# Mutating an antibody Fv against a RelE/ParE family toxin

The target was a type II toxin-antitoxin system RelE/ParE family toxin from Caulobacterales.

Target sequence: MAPPQVVRSAMARRDLRGLYAWIVDDSGLERAEAVVARIEAALNRLARRPLMGRVRQDYVGHPRSFSVRPWLIVYDPLPDEAGIQVLRILDSRQDIAALMGKKS

Starting Fv, with the heavy chain (HC) and light chain (LC) each numbered sequentially: VH: QLQLQESGPGLVKPSETLTLTCTVSGGSVITRGYVRVWIRQPPGKGLEWIGHINYRGSAYYNPSLKSRVTVSVDTSKNQFSLKLNSVAATDTALYYCARGRRARYDLHIDIWGQGTLVTVSS VL: QSALTQPASVSGSPGQSITISCTGTSSDVLRDGIVSWYQQHPGKAPELMIYKTSTRPSGVSDRFSGSKSGNTASLTISGLQAEDEADYYCSSLLEVNSLVFGGGTKLTVL

Backbone model:
Amino acid sequence: MAPPQVVRSAMARRDLRGLYAWIVDDSGLERAEAVVARIEAALNRLARRPLMGRVRQDYVGHPRSFSVRPWLIVYDPLPDEAGIQVLRILDSRQDIAALMGKKS
Amino acid sequence: QLQLQESGPGLVKPSETLTLTCTVSGGSVITRGYVRVWIRQPPGKGLEWIGHINYRGSAYYNPSLKSRVTVSVDTSKNQFSLKLNSVAATDTALYYCARGRRARYDLHIDIWGQGTLVTVSS
Amino acid sequence: QSALTQPASVSGSPGQSITISCTGTSSDVLRDGIVSWYQQHPGKAPELMIYKTSTRPSGVSDRFSGSKSGNTASLTISGLQAEDEADYYCSSLLEVNSLVFGGGTKLTVL
């Protein structure tokens, strides 16, 4: 039985690197590592249960989302529920609809 | 109300080191959520970010200047400073100190000093 | 060579609306970027006019508005007045900690 996969898009990898760097800058290395660990734990939970996140019909492509305060994981299930493809990891204080391609 | 005042030499010879100081009044030079910024403007030209330093003491620099520039804070004097080594004629500019508001995706300058002109001439 | 491109100049007559553009030199420069705009009168320090792409600081006229679509941000000045004649700069973060300014736009009021 293959383990569930977490596939990260180029944009999701960039999102996570930027988030890590910013939290190091704002709050230090220990806090940044704790935040990344929380996000990665959530990604692993979603990979085991890919349909757990809310379907976002208001975003282009109708992806699923899952909240890890104050961040939002935007992802698609992989075929046959083999895991997830992470599309974005965004800050809830951004205009997420504009970033995901929804019209204003 | 917070104010920023630049001080330093107006004339520097080529290959020497430029040192500018910004005195902060009406507030602390170290405040969470804010950065202290150096920006310059060559005569008749646009604005160029030199570097900034955050409240934790981490400094970041324009890659084109990184090998020659240092930004630092002196909390006992409520000041922050710019040091630019090995100056050349192309470093002639109006130099601003500034305060920036820093957030996850944003850095904008909400307070500017008046600027101090530095001429590099032999 | 800035990563943000602005027109060198724009002009308009009193009462008109004008728009100043700020475009990333590659398609990802302003994709997630938040843009700020500064006004600079001759001999003066710049002044913040718009931050967070579309927010005006207290004291800035509601004739100034900002927006962004894709890789291009815009500053719009409605009801153009003589005192609006100035240089205008956009700025954004490139990466996490690199601040970039556009090359500047001279606005002339005819």

All structures and binding effects described here were predicted by computation, and none was measured.

## HC R to Y at position 104

Honestly, the mutant with R to Y at HC position 104 looked like an improvement in predicted binding. In CDR-H3, the arginine had hydrogen-bonded to the backbone of target D15 and rested against target L19 and W22. Tyrosine kept all of that and also reached target G18 and W71, while HC Y105 picked up target R93.

A flat aromatic ring probably suited this largely nonpolar patch better than a charged side chain, particularly where a glycine left the helix surface open. This mutant became the incumbent.

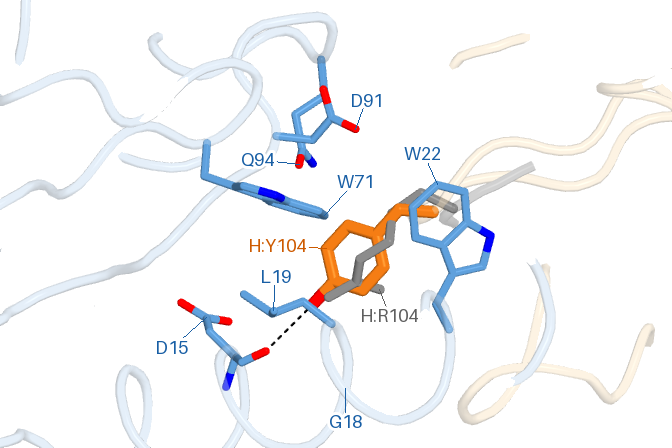
HC R to Y at position 104, with the old side chain in gray, the new one in orange, and target residues including D15, G18, L19, W22 and W71 in blue. Dashes in these pictures mark polar contacts in a single prediction; only those that persist from model to model count as bonds in the text.

## LC D to Y at position 28

The variant with D to Y at LC position 28 was predicted to bind about as tightly as the incumbent. The aspartate in CDR-L1 had no persistent contact with the target, and the larger tyrosine only grazed target R14. An aromatic ring can stack against arginine, but such a marginal approach apparently added little, and the aspartate stayed.

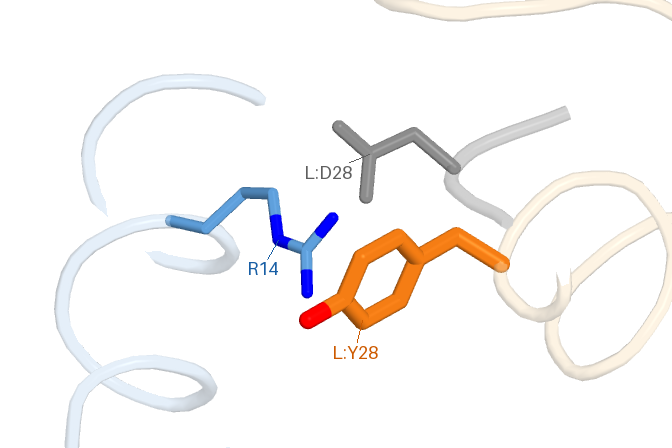
LC D to Y at position 28, shown with target R14.

## HC Y to S at position 105

With Y to S at HC position 105, computed binding came out about equal to the incumbent's. This CDR-H3 tyrosine had lain against target D91, R93 and Q94. Serine just brushed Q94, and LC I34 gained a contact with that same target residue.

Losing the ring at so little cost suggested that its packing was worth less than it appeared, or that the light chain made up the difference. The mutation was not kept.

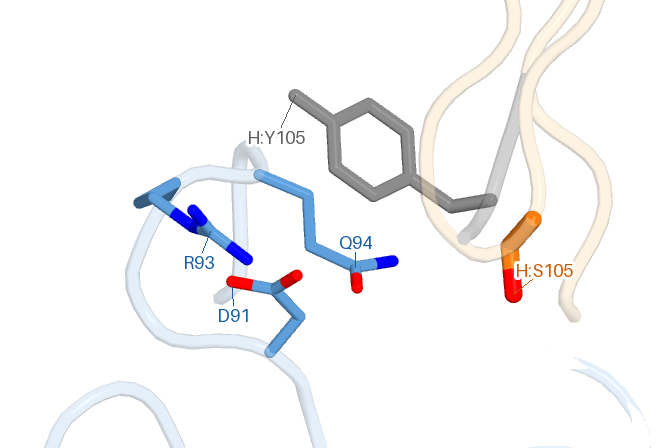
HC Y to S at position 105, shown with target D91, R93 and Q94.

## HC R to I at position 102

Relative to the incumbent, R to I at HC position 102 made the Fv a far poorer binder in the prediction. The arginine, also in CDR-H3, had only skimmed target W22. The mutant could not be placed on the target with confidence, so there were no new contacts to interpret.

That faint contact did not explain so large a loss. Perhaps the positive charge mattered, or a short, beta-branched side chain disturbed the loop. Arginine was retained.

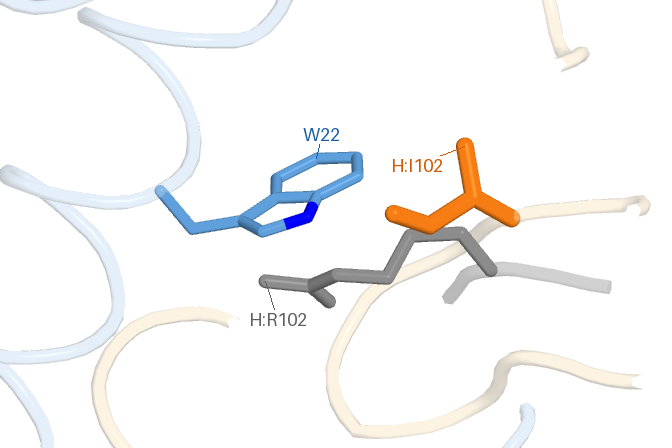
HC R to I at position 102, shown with target W22.

## HC Y to T at position 55

The mutant with Y to T at HC position 55 looked like a step backward in modelled binding. The CDR-H2 tyrosine had hydrogen-bonded to the backbone of target D26, which threonine hardly reached. The salt bridge between HC R32 and target D26 disappeared as well.

My reading was that a bulky ring helped hold the neighboring loops in place around D26, and that threonine was too small for the job. The incumbent stood.

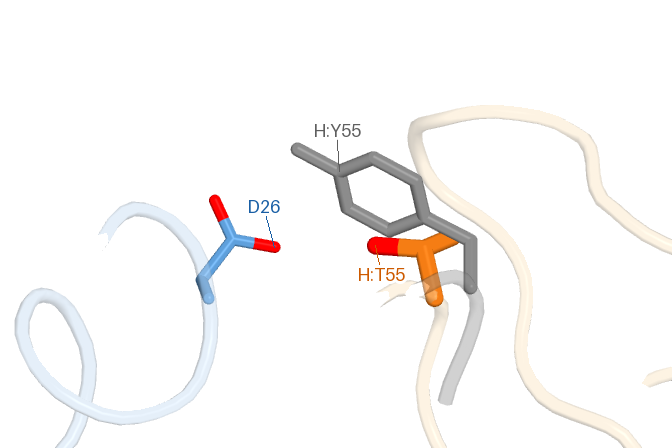
HC Y to T at position 55, shown with target D26.

## HC Y to H at position 60

The variant with Y to H at HC position 60 was predicted to bind more tightly than the incumbent. At this CDR-H2 site, both side chains lay against target D25 and hydrogen-bonded to it. The difference appeared nearby, where HC S58 now touched D25 and formed its own hydrogen bond.

The smaller ring may have let the serine approach, giving the carboxylate a fuller set of polar partners. HC H60 was carried forward with HC Y104.

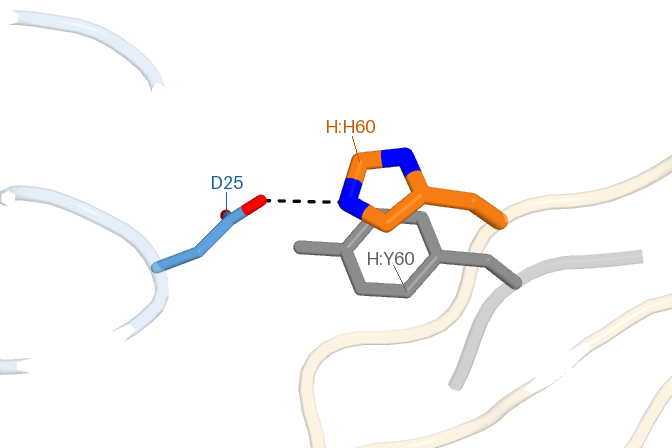
HC Y to H at position 60, shown with target D25.

## HC Y to H at position 55

With Y to H at HC position 55, predicted binding came out level with the incumbent's. Histidine preserved the hydrogen bond to the backbone of target D26 and added packing against that residue, while HC S58 lost its packing against target D25. A smaller, polar ring thus seemed an adequate substitute, but it offered no net advantage and tyrosine remained.

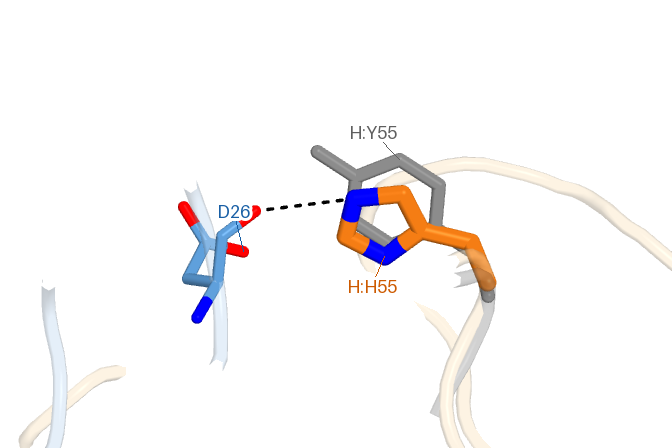
HC Y to H at position 55, shown with target D26.

## HC R to Q at position 102

Compared with the incumbent, R to Q at HC position 102 gave a poorer predicted binder. In the incumbent, the arginine now rested against target W22, whereas glutamine made only glancing contact. A new hydrogen bond from LC N97 to target D25 did not compensate.

Glutamine is polar and flexible, but shorter and uncharged, so arginine's reach or charge was probably what counted. The mutation was dropped.

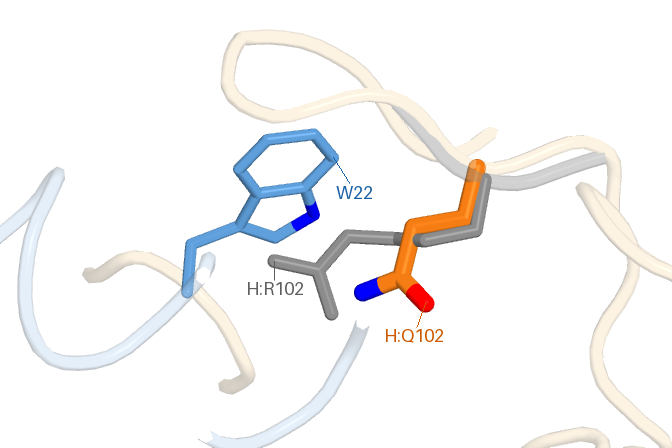
HC R to Q at position 102, shown with target W22.

## LC S to L at position 98

Honestly, the mutant with S to L at LC position 98 looked like a wash in the prediction. Neither side chain at this CDR-L3 site held a contact with the target, so leucine's extra nonpolar surface had no evident partner there. Elsewhere, LC D32 settled against target L99 without noticeable benefit. Serine was kept.

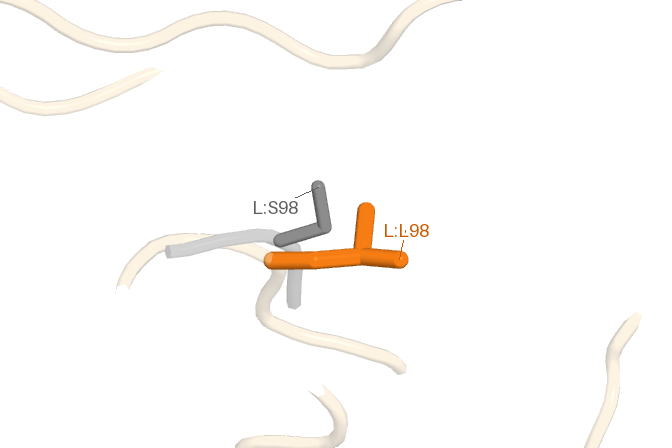
LC S to L at position 98, with no target residue near enough to be drawn.

## LC R to Y at position 31

The variant with R to Y at LC position 31 was computed to bind about as well as the incumbent. By this stage, the CDR-L1 arginine only grazed target L99. Tyrosine did the same and also brushed target K102, apparently without burying enough of its ring to matter. It was not adopted.

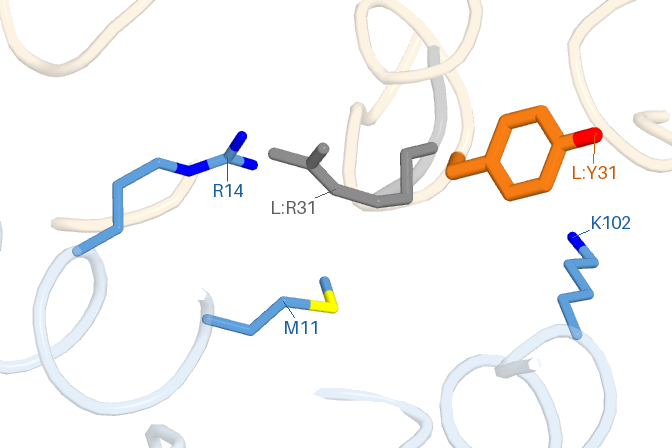
LC R to Y at position 31, shown with target M11, R14 and K102.

## HC Y to G at position 105

With Y to G at HC position 105, modelled binding came out about equal to the incumbent's. The tyrosine had packed against target D91 and Q94, and glycine made no lasting contact. Packing was also lost between HC S58 and target D25, HC R102 and target W22, and LC V96 and target G18, while LC D32 gained target L99.

The contacts did not explain why these losses cost so little, but as with serine, the ring seemed dispensable. The incumbent was unchanged.

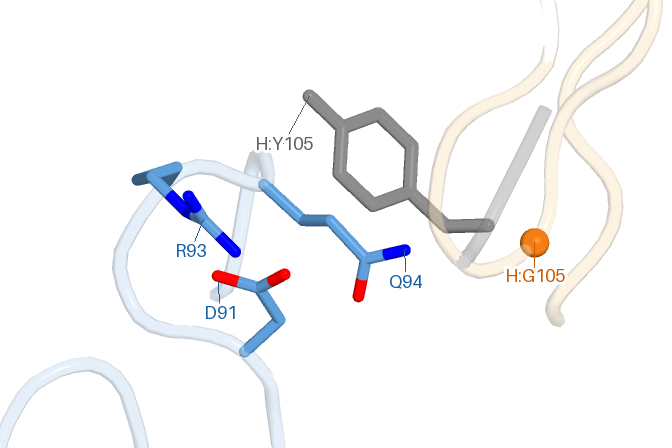
HC Y to G at position 105, shown with target D91, R93 and Q94.

## LC R to I at position 31

Relative to the incumbent, R to I at LC position 31 gave an equivalent predicted binder. Isoleucine skimmed target L99 just as arginine had, and LC N97 gained a hydrogen bond to target D25. A nonpolar side chain is a natural partner for leucine, but these probably met too lightly for that to help. Arginine stayed.

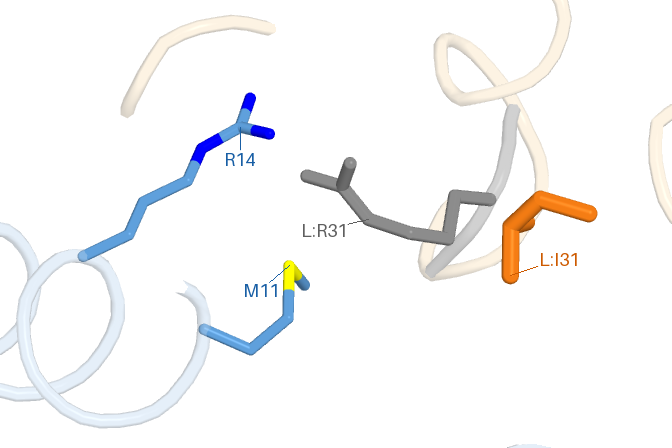
LC R to I at position 31, shown with target M11 and R14.

## LC E to R at position 95

The mutant with E to R at LC position 95 looked like a wash in computed binding. Neither glutamate nor arginine at this CDR-L3 site engaged the target consistently. Tolerance of a full charge reversal suggested that the position lay outside any important electrostatic pairing, and the mutation was set aside.

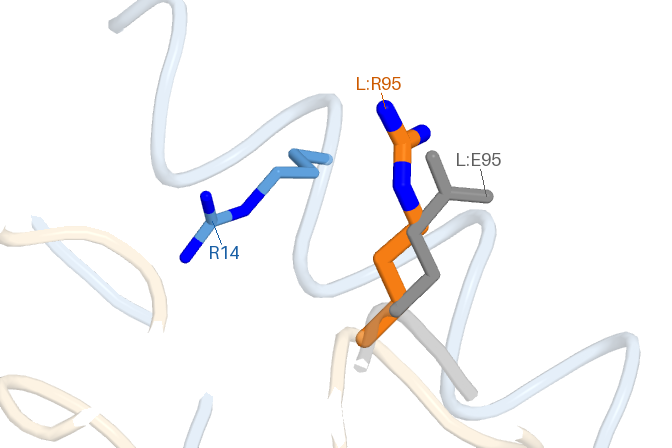
LC E to R at position 95, shown with target R14.

## LC R to D at position 31

The variant with R to D at LC position 31 was predicted to bind about as tightly as the incumbent. Aspartate kept the same faint touch on target L99, and neighboring LC D32 came to rest against that leucine. With basic, aromatic, aliphatic and acidic side chains all faring alike, this site appeared peripheral. The incumbent kept its arginine.

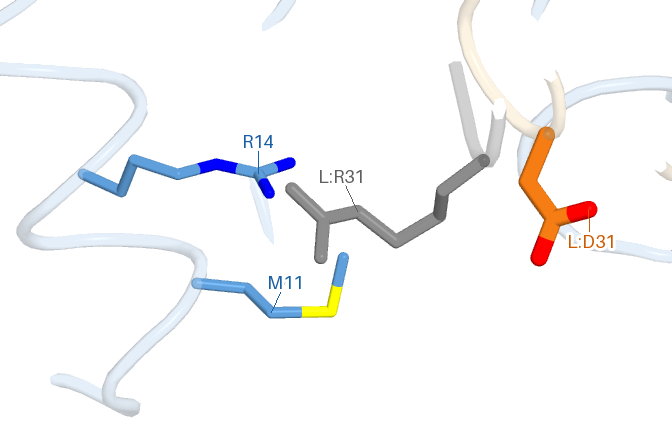
LC R to D at position 31, shown with target M11 and R14.

## HC Y to F at position 55

With Y to F at HC position 55, predicted binding came out much the same as the incumbent's. Removing the hydroxyl eliminated the hydrogen bond to the backbone of target D26 and left only a light touch.

That bond was therefore unlikely to explain the earlier threonine result. Tyrosine, histidine and phenylalanine share a flat ring, which seemed to be the useful feature. Tyrosine was retained.

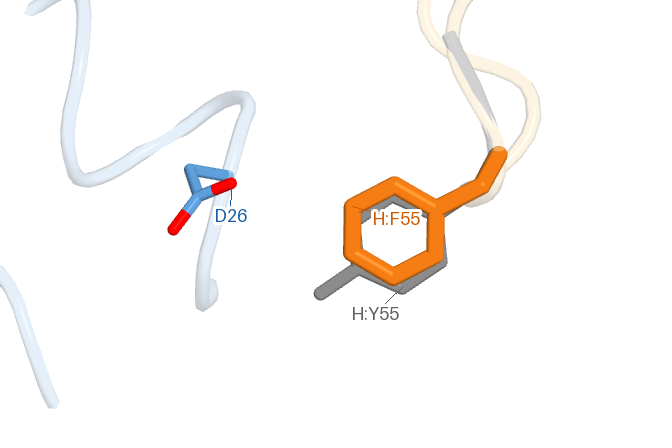
HC Y to F at position 55, shown with target D26.

## HC Y to K at position 105

Relative to the incumbent, Y to K at HC position 105 made the Fv a better predicted binder. Lysine gave up the tyrosine's packing against target D91 and Q94 and sat near target R88, a like charge. LC D32 gained contact with target L99, but HC S58 lost its packing against target D25, and both HC Y104 and LC V96 lost theirs against target G18.

These contacts did not account for the gain. Removing the ring was unlikely to be sufficient, since serine and glycine had been neutral. Longer-range attraction to target D15 and D91 was one possibility, though no salt bridge appeared. HC K105 joined the incumbent.

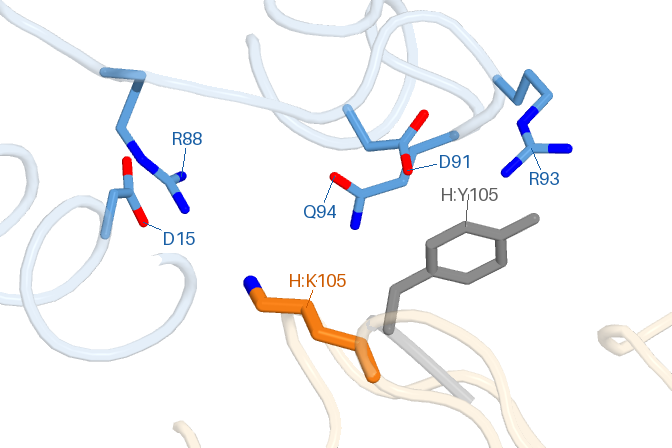
HC Y to K at position 105, shown with target D15, R88, D91, R93 and Q94.

## HC R to Y at position 102

Honestly, the mutant with R to Y at HC position 102 looked like a step backward in predicted binding. Tyrosine lay against target W22 as arginine had, and added a hydrogen bond to target D25. HC Y104 regained target G18 and hydrogen-bonded to the backbone of target L19, while LC I34 met target Q94.

The richer contacts did not explain the decline. Isoleucine, glutamine and tyrosine all removed a positive charge, which may have been valuable near the target's W22 ring and acidic D25. Arginine was kept.

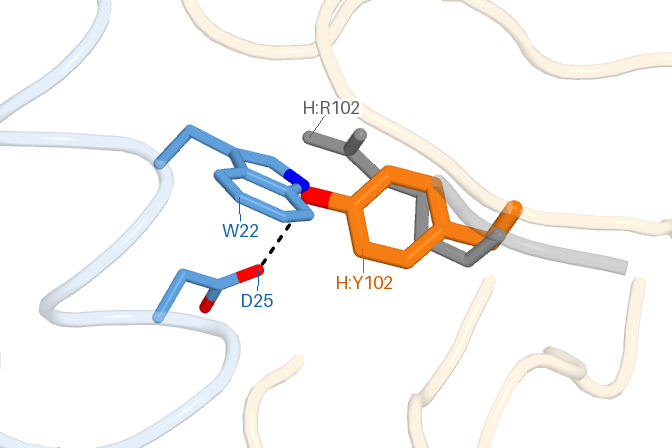
HC R to Y at position 102, shown with target W22 and D25.

## The Fv with HC H60, Y104 and K105

The best design of the series combined Y to H at position 60, R to Y at position 104 and Y to K at position 105, all in the HC. Its predicted binding was far better than that of the starting Fv, and its interface was modelled with confidence.

Final sequence: VH: QLQLQESGPGLVKPSETLTLTCTVSGGSVITRGYVRVWIRQPPGKGLEWIGHINYRGSAHYNPSLKSRVTVSVDTSKNQFSLKLNSVAATDTALYYCARGRRAYKDLHIDIWGQGTLVTVSS VL: QSALTQPASVSGSPGQSITISCTGTSSDVLRDGIVSWYQQHPGKAPELMIYKTSTRPSGVSDRFSGSKSGNTASLTISGLQAEDEADYYCSSLLEVNSLVFGGGTKLTVL

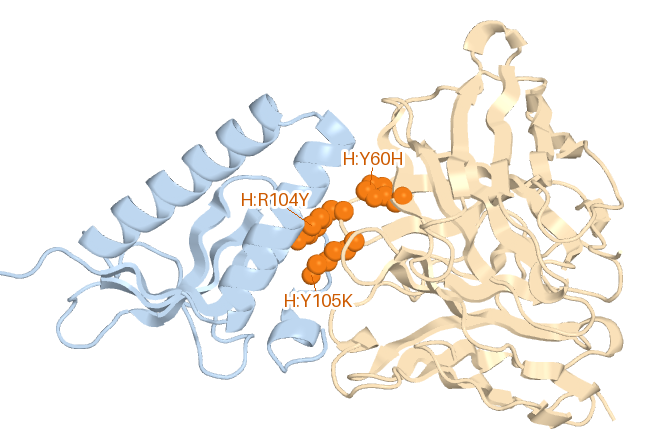
The whole final complex, with the target in pale blue, the binder in pale orange, and the side chains that differ from the start as orange spheres.

## What this target wants from a binder

The predictions favored an interface carried mainly by the heavy chain. In CDR-H3, they preferred aromatic tyrosine to arginine at position 104, where it finished against target L19, W22, W71 and D91. They also favored long, positively charged side chains on either side: arginine at 102, against target W22, and lysine at 105, although the contacts left the lysine's advantage unexplained.

In CDR-H2, they favored hydrogen-bonding groups around the target's helical stretch from V24 to S27. HC S58 and H60 bonded to target D25, with histidine preferred over tyrosine at 60, while HC N54, Y55 and R56 engaged the nearby target backbone. HC position 55 appeared to need a ring more than a hydroxyl.

The light chain offered less leverage, since the mutations at LC positions 28, 31, 95 and 98 left predicted binding about the same. LC D32 formed a salt bridge with target R88 and touched target L99 despite lying near acidic target D15, but its importance was not tested.

The changes to avoid, by these predictions, were replacing HC R102 with an uncharged residue, above all isoleucine, and trading the ring at HC position 55 for a small side chain such as threonine. Added contacts alone were a poor guide to which mutant would be favored.